Biochemist: Which surface of 3-hydroxybutyryl-CoA dehydratase, from Pseudomonadota, does this 73-residue minibinder cover?

Target: MEKSFITDDLRKRVGSELGRAEYEIEKGRIRSLADATLDDNPLYQDGEVARGSRYGGMIAPPAIVWPIIPPQMDWYVTQYDFPLKRLLNAGFEQELFEPVRPGDRLTGVVTLAELEEKEGRIGHMVFFHFDVVWTNQRDQKVMSLRQSFIKY

Starting binder: SKKTLKLRFKNGRLTAFIVDENGKEEENSSVNVPPDHYTVDDVTDEGFAEYLLEMMKAQAKVMRPAIDKHAKE

Modelled complex:
């Protein structure tokens, strides 16, 4: 028997969509997030600064996508029964392509992009790499995220 | 024609970049994130939610200069 923690069932999911969710971005949600994160940037307010900016109006903070990540990623992080129980955030990379505006309808799609199995100083490690891509109602990509976790 | 913004979290460091049309990353600002803001040793829903909020606060601070610069271009 191979000493892999990556089962055939898990390996077959690599490259496929794990799930998706749609969400309409409302002005109130933008304000609630900005308040909760102590972000007083006037670009996130419906006022003169935002209207005078290159964006021409109120936009959402980039962090707006974190609470709307489709739940299948969180399930793999917190609920999925896996032999290695310890968890480390292995980092992430987020890219912003288009502003998100009040009234936008975002579709987020989560994919299990890669699995890596490594032996290191702390023992066996399995890297879970997730991709999430958000598109708006005009089929424009607005943001992408690669989030990585280590189970060890 | 338009530059993009990128945020990278790696090795306890959160960094904001401005990315040109050729994909060249130019570091704009960065902060170190204390270990208790990025490590999830006991995986609970409450613990994960607290981690996300603190990470989003750090993201707001580190990205502010890059967003402001992008808004003027």
């Amino acid at each position: 028997m191979e000493k892999s923690f990556i089962t055939d069932d898990l390996r077959k999911r690599v490259g496929s969509e794990l799930g998706r969710a749609e969400y309409e971005i409302e002005k109130g949600r933008i304000r609630s997030l900005a308040d909760a994160t102590l972000d007083d940037n006037p670009l996130y307010q419906d006022g003169e600064v935002a209207r005078g900016s290159r964006y021409g109006g109120m936009i959402a903070p980039p962090a707006i996508v974190w609470p709307i990540i489709p739940p299948q990623m969180d399930w793999y992080v917190t609920q999925y029964d896996f032999p290695l129980k310890r968890l480390l955030n292995a980092g992430f990379e987020q890219e912003l392509f288009e502003p998100v505006r009040p009234g936008d309808r975002l579709t987020g799609v989560v994919t299990l992009a890669e699995l890596e199995e490594k032996e290191g100083r702390i023992g066996h490690m399995v890297f879970f790499h997730f991709d999430v891509v958000w598109t708006n109602q005009r089929d424009q990509k607005v943001m992408s995220l690669r989030q990585s976790f280590i189970k060890y | 024609s338009k530059k993009t913004l990128k945020l990278r979290f790696k090795n306890g460091r959160l960094t904001a970049f401005i990315v040109d049309e050729n994909g060249k990353e130019e570091e704009n600002s960065s902060v170190n994130v204390p270990p208790d803001h990025y490590t999830v040793d006991d995986v609970t829903d409450e613990g994960f939610a607290e981690y996300l909020l603190e990470m989003m606060k750090a993201q707001a601070k580190v990205m502010r200069p890059a967003i402001d610069k992008h808004a003027k271009e």

Structural biologist: An exposed strand and the neighbouring helices and loops. The binder's first strand pairs with target Phe92 to Leu96, while its helix runs past target Trp66 toward Asp40 and Tyr55. All structures and effects here come from comparing computed predictions, with nothing measured. Each mutant is made from the template, meaning the best design so far.

Biochemist: Is the predicted effect of K2L/K57E/H70N on affinity positive, negative, or null?

Structural biologist: Strongly negative. In the template's helix, Lys57 touches target Thr37 and His70 hydrogen-bonds to target Tyr55; binder Lys2 has no lasting partner. The mutant cannot be placed reliably, so the cause is unclear.

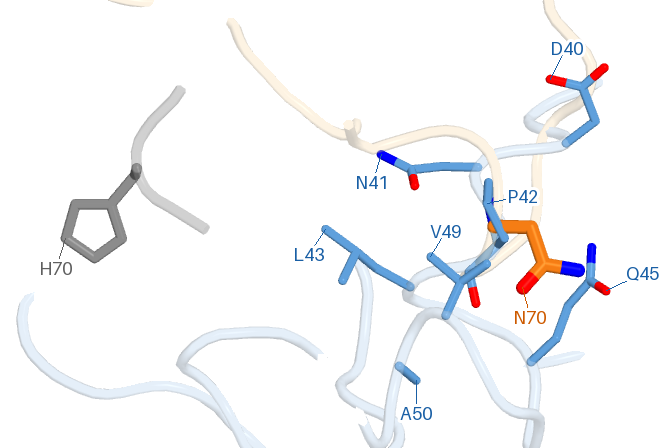
H70N overlaid on the template pose near target Asn41 and Leu43, with the old side chain gray, the new orange and target residues blue. Throughout, dashed lines are the polar contacts of just the one model drawn; the discussion ignores those that don't recur across predictions.

Biochemist: What's L5F/F9W/A60P likely to do to binding?

Structural biologist: Likely diminish it greatly. Binder Leu5 and Phe9 normally pair with target Leu96 and Phe92, and binder Ala60 meets target Asp39. No dependable arrangement emerges; bigger rings may crowd the strand, or proline may distort the helix.

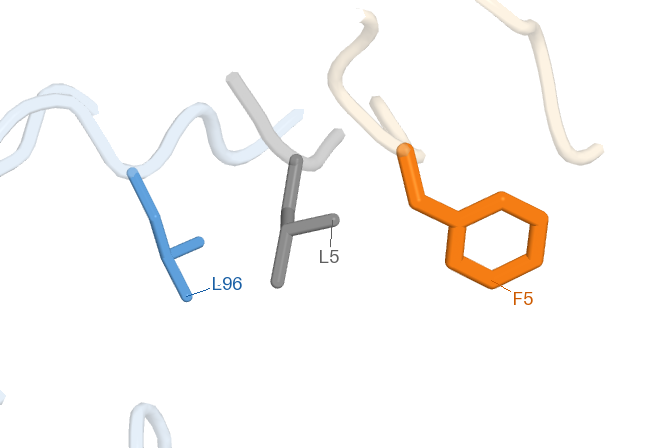
L5F overlaid on the template pose beside target Leu96.

Biochemist: How does L14V/M56F/M63Q affect predicted binding strength?

Structural biologist: It decreases sharply. Binder Val14 loses leucine's contact with target Phe92. In the helix, Phe56 adds target Thr37 and Pro67 to methionine's partners, and Gln63 puts a polar group against target Pro62. Poorer hydrophobic fit is plausible.

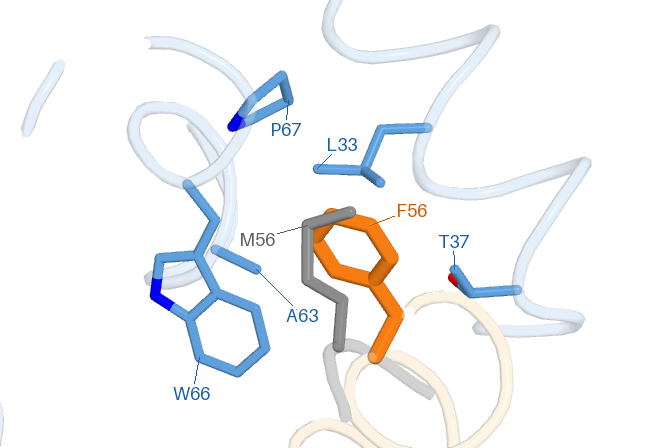
M56F among target Leu33, Thr37, Ala63, Trp66 and Pro67.

Biochemist: Is T4E/K6Y/Q59F positive, negative, or null for modelled affinity?

Structural biologist: Negative. On the binder's strand, Glu4 gains a salt bridge to target Arg54, but positions 6 and 8 lose theirs to target Glu93. In its helix, Phe59 trades hydrogen bonds with target Trp66 and Gln94 for packing, perhaps insufficient compensation.

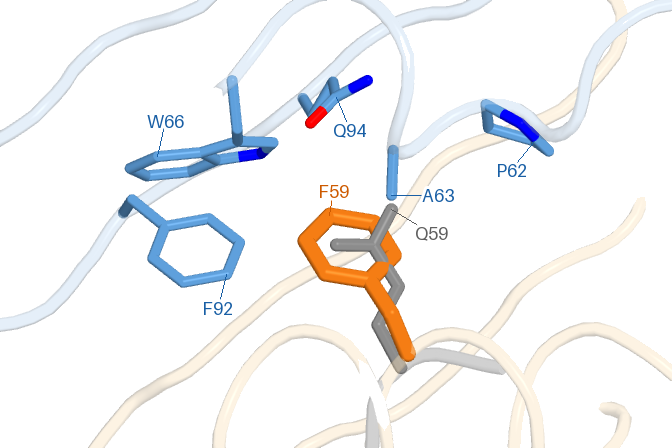
Q59F beside target Trp66, Phe92 and Gln94.

Biochemist: What should L5V/R64K do to binding?

Structural biologist: Likely weaken it severely, leaving no trustworthy pose. In the template, Leu5 rests against target Leu96, and Arg64 forms a salt bridge with target Asp40. Both replacements conserve chemical character, suggesting that reach or shape matters.

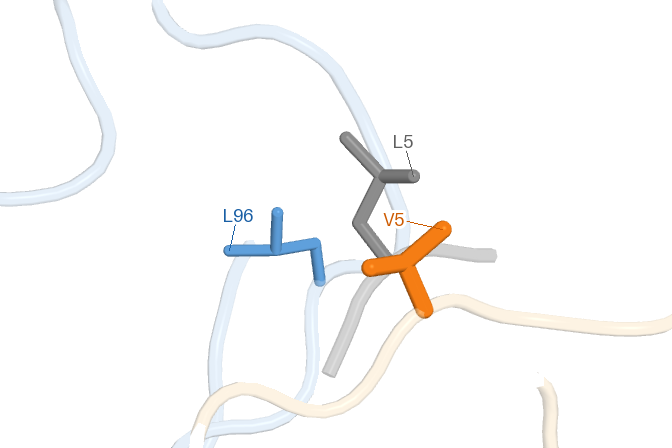
L5V beside target Leu96.

Biochemist: What is the computed impact of K6D/R64I/A71R on binding strength?

Structural biologist: A large decrease, with placement uncertain. The replacements remove the positive partners of target Glu93 and Asp40, and put a long side chain where binder Ala71 nestles against target Leu43 and Tyr55. Any could contribute.

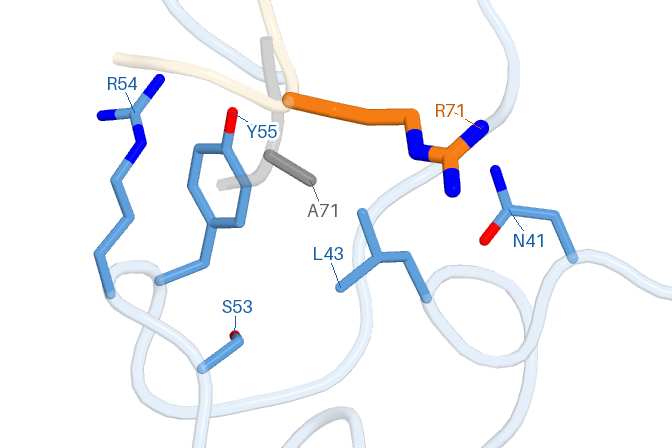
A71R near target Leu43, Arg54 and Tyr55.

Biochemist: Is the expected effect of K6R/M56P/Q59S on affinity positive, negative, or null?

Structural biologist: About null. Binder Arg6 shifts the salt bridge from target Glu93 to Glu95. Binder Pro56 and Ser59 shed contacts but still touch target Trp66, now joined by binder Met55. The contacts don't explain why a mid-helix proline is tolerated.

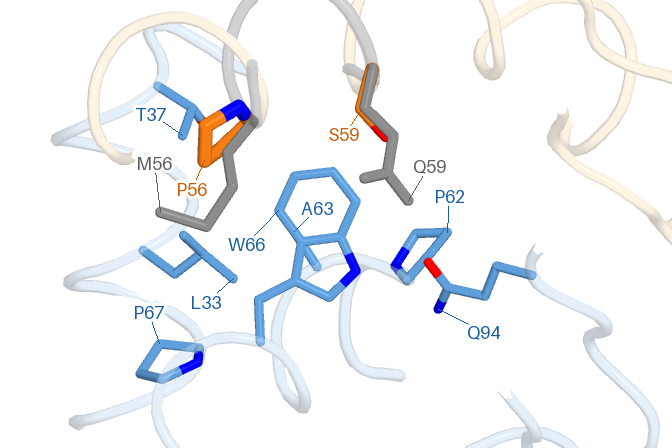
M56P/Q59S near target Leu33, Ala63, Trp66 and Gln94.

Biochemist: What's F9I/F48R/A71Y likely to do to binding?

Structural biologist: Likely diminish it. Binder Ile9 preserves strand pairing, and Arg48 in the helix gains a salt bridge to target Asp74. However, target Asn89 loses binder positions 9 and 51, while binder Tyr71 lacks alanine's backbone bond to target Arg54, possibly through crowding.

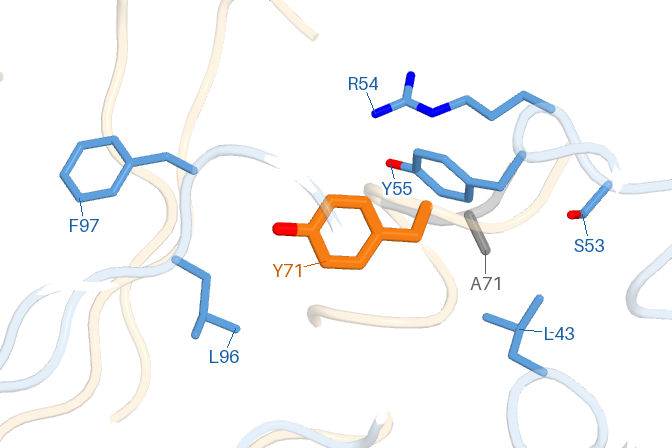
A71Y near target Leu43, Arg54 and Tyr55.

Biochemist: How does T39I/K57L change modelled binding strength?

Structural biologist: It is essentially unaffected. Ile39, in a binder loop, settles against target Leu88, which threonine only grazes. Binder Leu57 touches target Thr37 as lysine does, suggesting that this contact needs no charge.

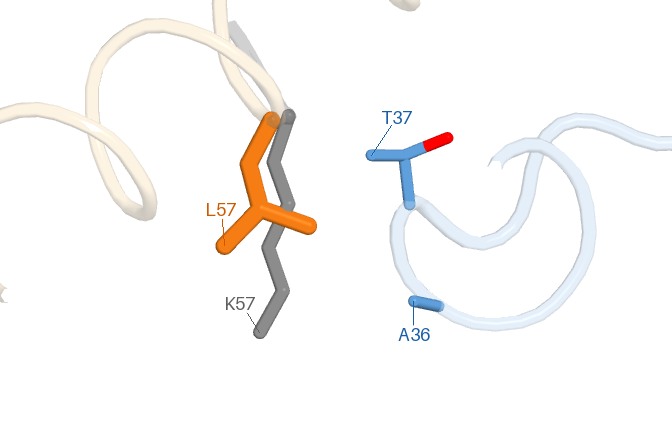
K57L beside target Ala36 and Thr37.

Biochemist: For predicted affinity, is V43I/A60K positive, negative, or null?

Structural biologist: Strongly negative. Binder loop residue 43 loses target Thr78 and Leu87. Binder Lys60 reaches the backbone of target Leu38, but binder Gln59 loses its hydrogen bond to target Trp66. Extra bulk may unsettle the fit.

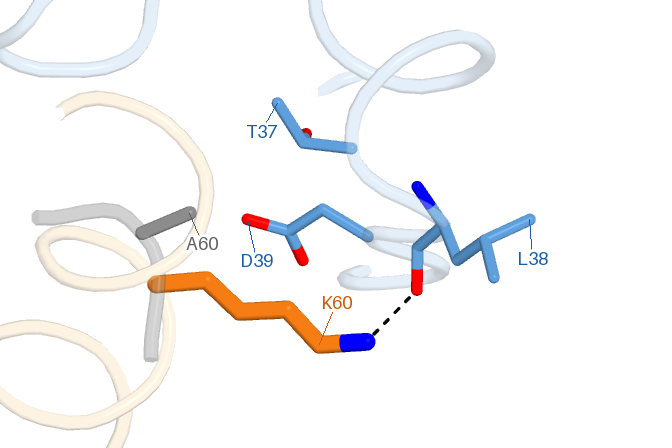
A60K beside target Thr37, Leu38 and Asp39.

Biochemist: What would K2A/K57R/E73D do to binding?

Structural biologist: Likely nothing. Binder Arg57 keeps target Thr37 and adds a hydrogen bond to the backbone of target Ala36, but packing on target Asn89 and Thr78 slips elsewhere. The replacements near the chain ends merely brush target Arg54.

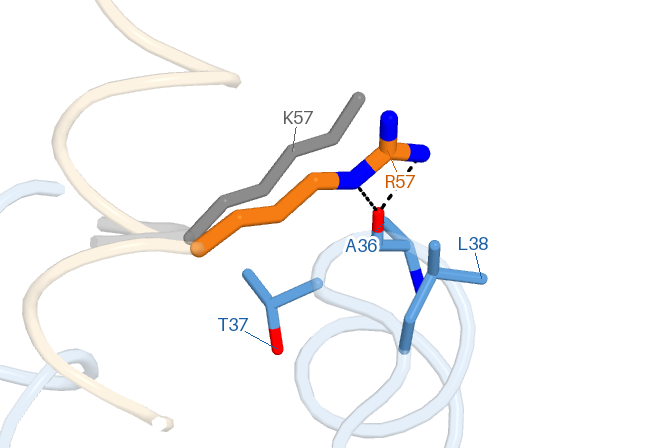
K57R beside target Ala36, Thr37 and Leu38.

Biochemist: Identify the predicted impact of R64P/D68N on binding strength.

Structural biologist: It falls steeply, and the binder's position becomes uncertain. The template's Arg64 and Asp68 engage target Asp40 and Asn41. Proline cannot form that salt bridge and may also kink the helix.

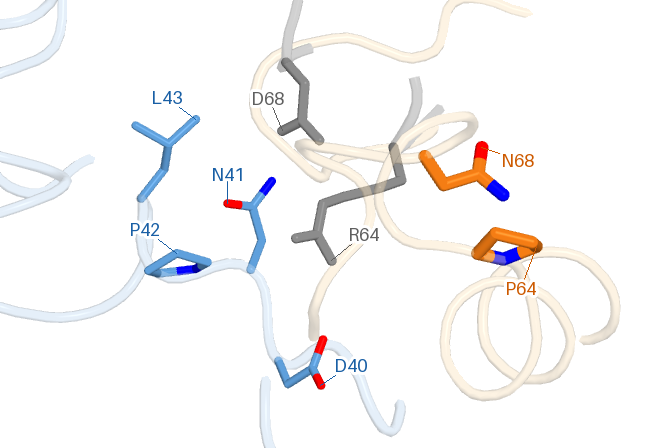
R64P/D68N overlaid on the template pose near target Asp40 and Asn41.

Biochemist: Is the computed effect of K72E/E73L on affinity positive, negative, or null?

Structural biologist: Roughly null. At the binder's previously little-engaged tip, Glu72 meets target Arg54, and Leu73 meets target Leu43, Val49 and Ser53. Chain ends often fray, which might limit the value of these contacts.

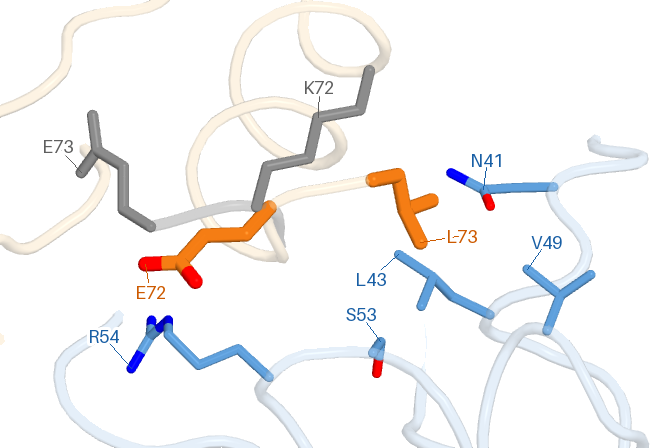
K72E/E73L near target Leu43, Val49 and Arg54, with the template overlaid on the mutant pose.

Biochemist: What's N28Q/Q59M likely to do to binding?

Structural biologist: Likely enhance it, so this mutant replaces the starting design as the template. Binder Met59 gives up glutamine's hydrogen bonds and lies against target Ala63 and Trp66. A flexible nonpolar chain may suit this patch better than an amide, small serine or rigid phenylalanine. Binder residue 28 has no steady contact either way, though neither replacement is tested alone.

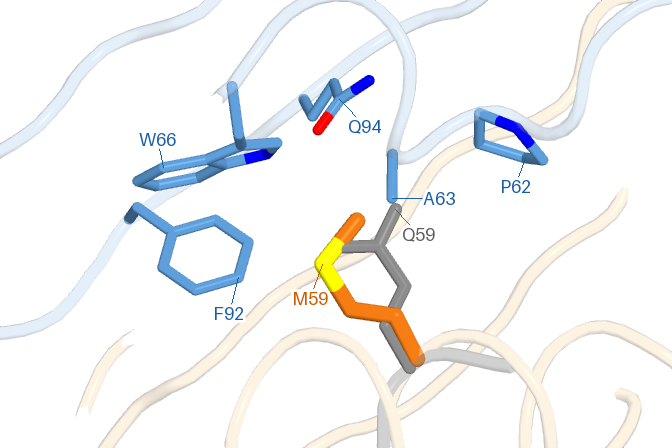
Q59M among target Ala63, Trp66, Phe92 and Gln94.

Biochemist: How does L7A/D36K/Y38F affect expected binding strength?

Structural biologist: It increases, making this the template. Binder Ala7 retains backbone pairing with target Gln94. In the binder's loop, Lys36 only skims the surface, but Phe38 turns tyrosine's marginal contact into packing and a backbone bond with target Leu87. Binder His37 and Val40 gain hydrogen bonds to target Tyr152 and Lys85, respectively. Better loop seating may explain the gain, though the credit cannot be divided.

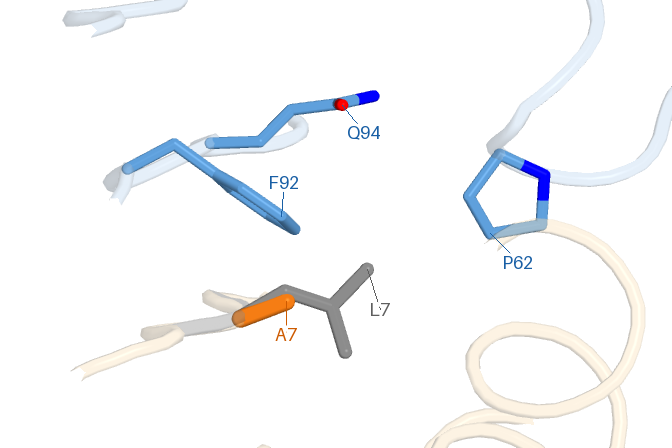
L7A near target Pro62, Phe92 and Gln94.

Biochemist: Is D41E/D42E/L52F positive, negative, or null for predicted affinity?

Structural biologist: Approximately null, so the template stays. Both new loop glutamates lack stable target partners, and Phe52 in the binder's helix rests on target Trp66 just as leucine does.

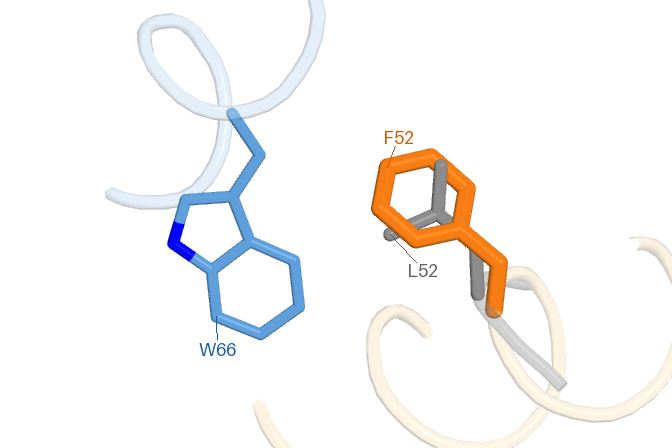
L52F beside target Trp66.

Biochemist: What's K36E/A60L likely to do to binding?

Structural biologist: Likely diminish it. Binder Leu60 reaches beyond target Asp39 to Thr37, Pro61, Pro62 and Ala63. Yet in the binder's loop, Glu36 makes no lasting contact, and His37 and Phe38 lose their hydrogen bonds to the target. Either charge reversal or helix bulk could dislodge that loop.

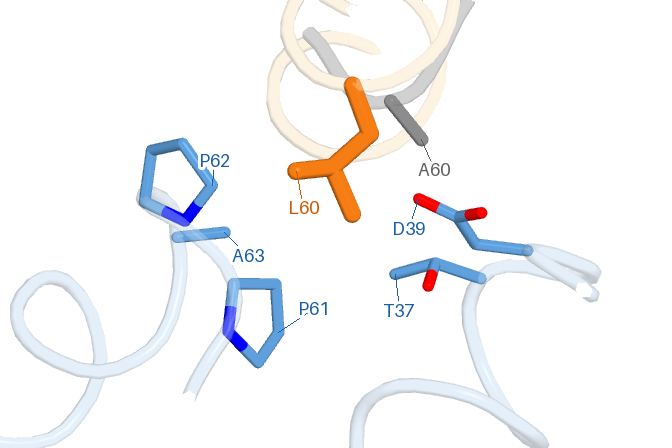
A60L among target Thr37, Asp39, Pro61, Pro62 and Ala63.

Biochemist: Which design comes out best overall?

Structural biologist: The one carrying L7A/N28Q/D36K/Y38F/Q59M, which has a confidently modelled interface and is predicted to bind better than the start.

Its sequence: SKKTLKARFKNGRLTAFIVDENGKEEEQSSVNVPPKHFTVDDVTDEGFAEYLLEMMKAMAKVMRPAIDKHAKE

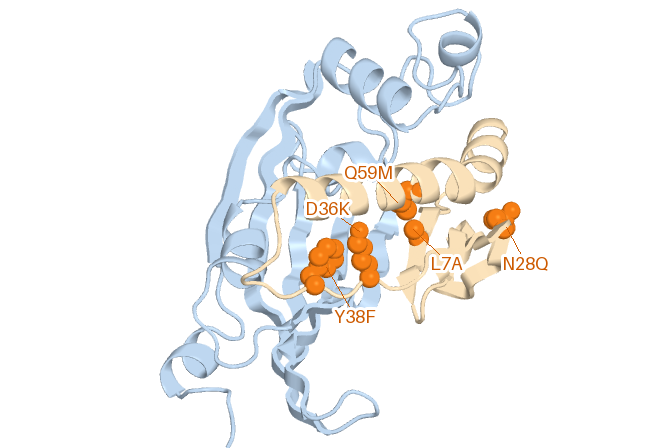
The final complex, with the target pale blue, the binder pale orange and side chains differing from the start as orange spheres.

Biochemist: So what does this target want from a binder?

Structural biologist: The predictions favor backbone pairing in two places: binder positions 5, 7 and 9 with target Leu96, Gln94 and Phe92, and binder positions 38 and 40 with target Leu87 and Lys85. They also favor nonpolar side chains around target Trp66, here binder Leu52, Met55, Met56 and Met59. Positive residues at binder 6 and 8 complement target Glu93, while binder Arg64 and Asp68 hold target Asp40 and Asn41.

They argue for keeping binder Leu5, Phe9 and Arg64, and against enlarging binder Ala60 or Ala71, since every mutant altering those positions fares worse. Those replacements always come with others, so each preference is an inference. Above all, they discourage adding local contacts at the expense of the binder's strand and loop.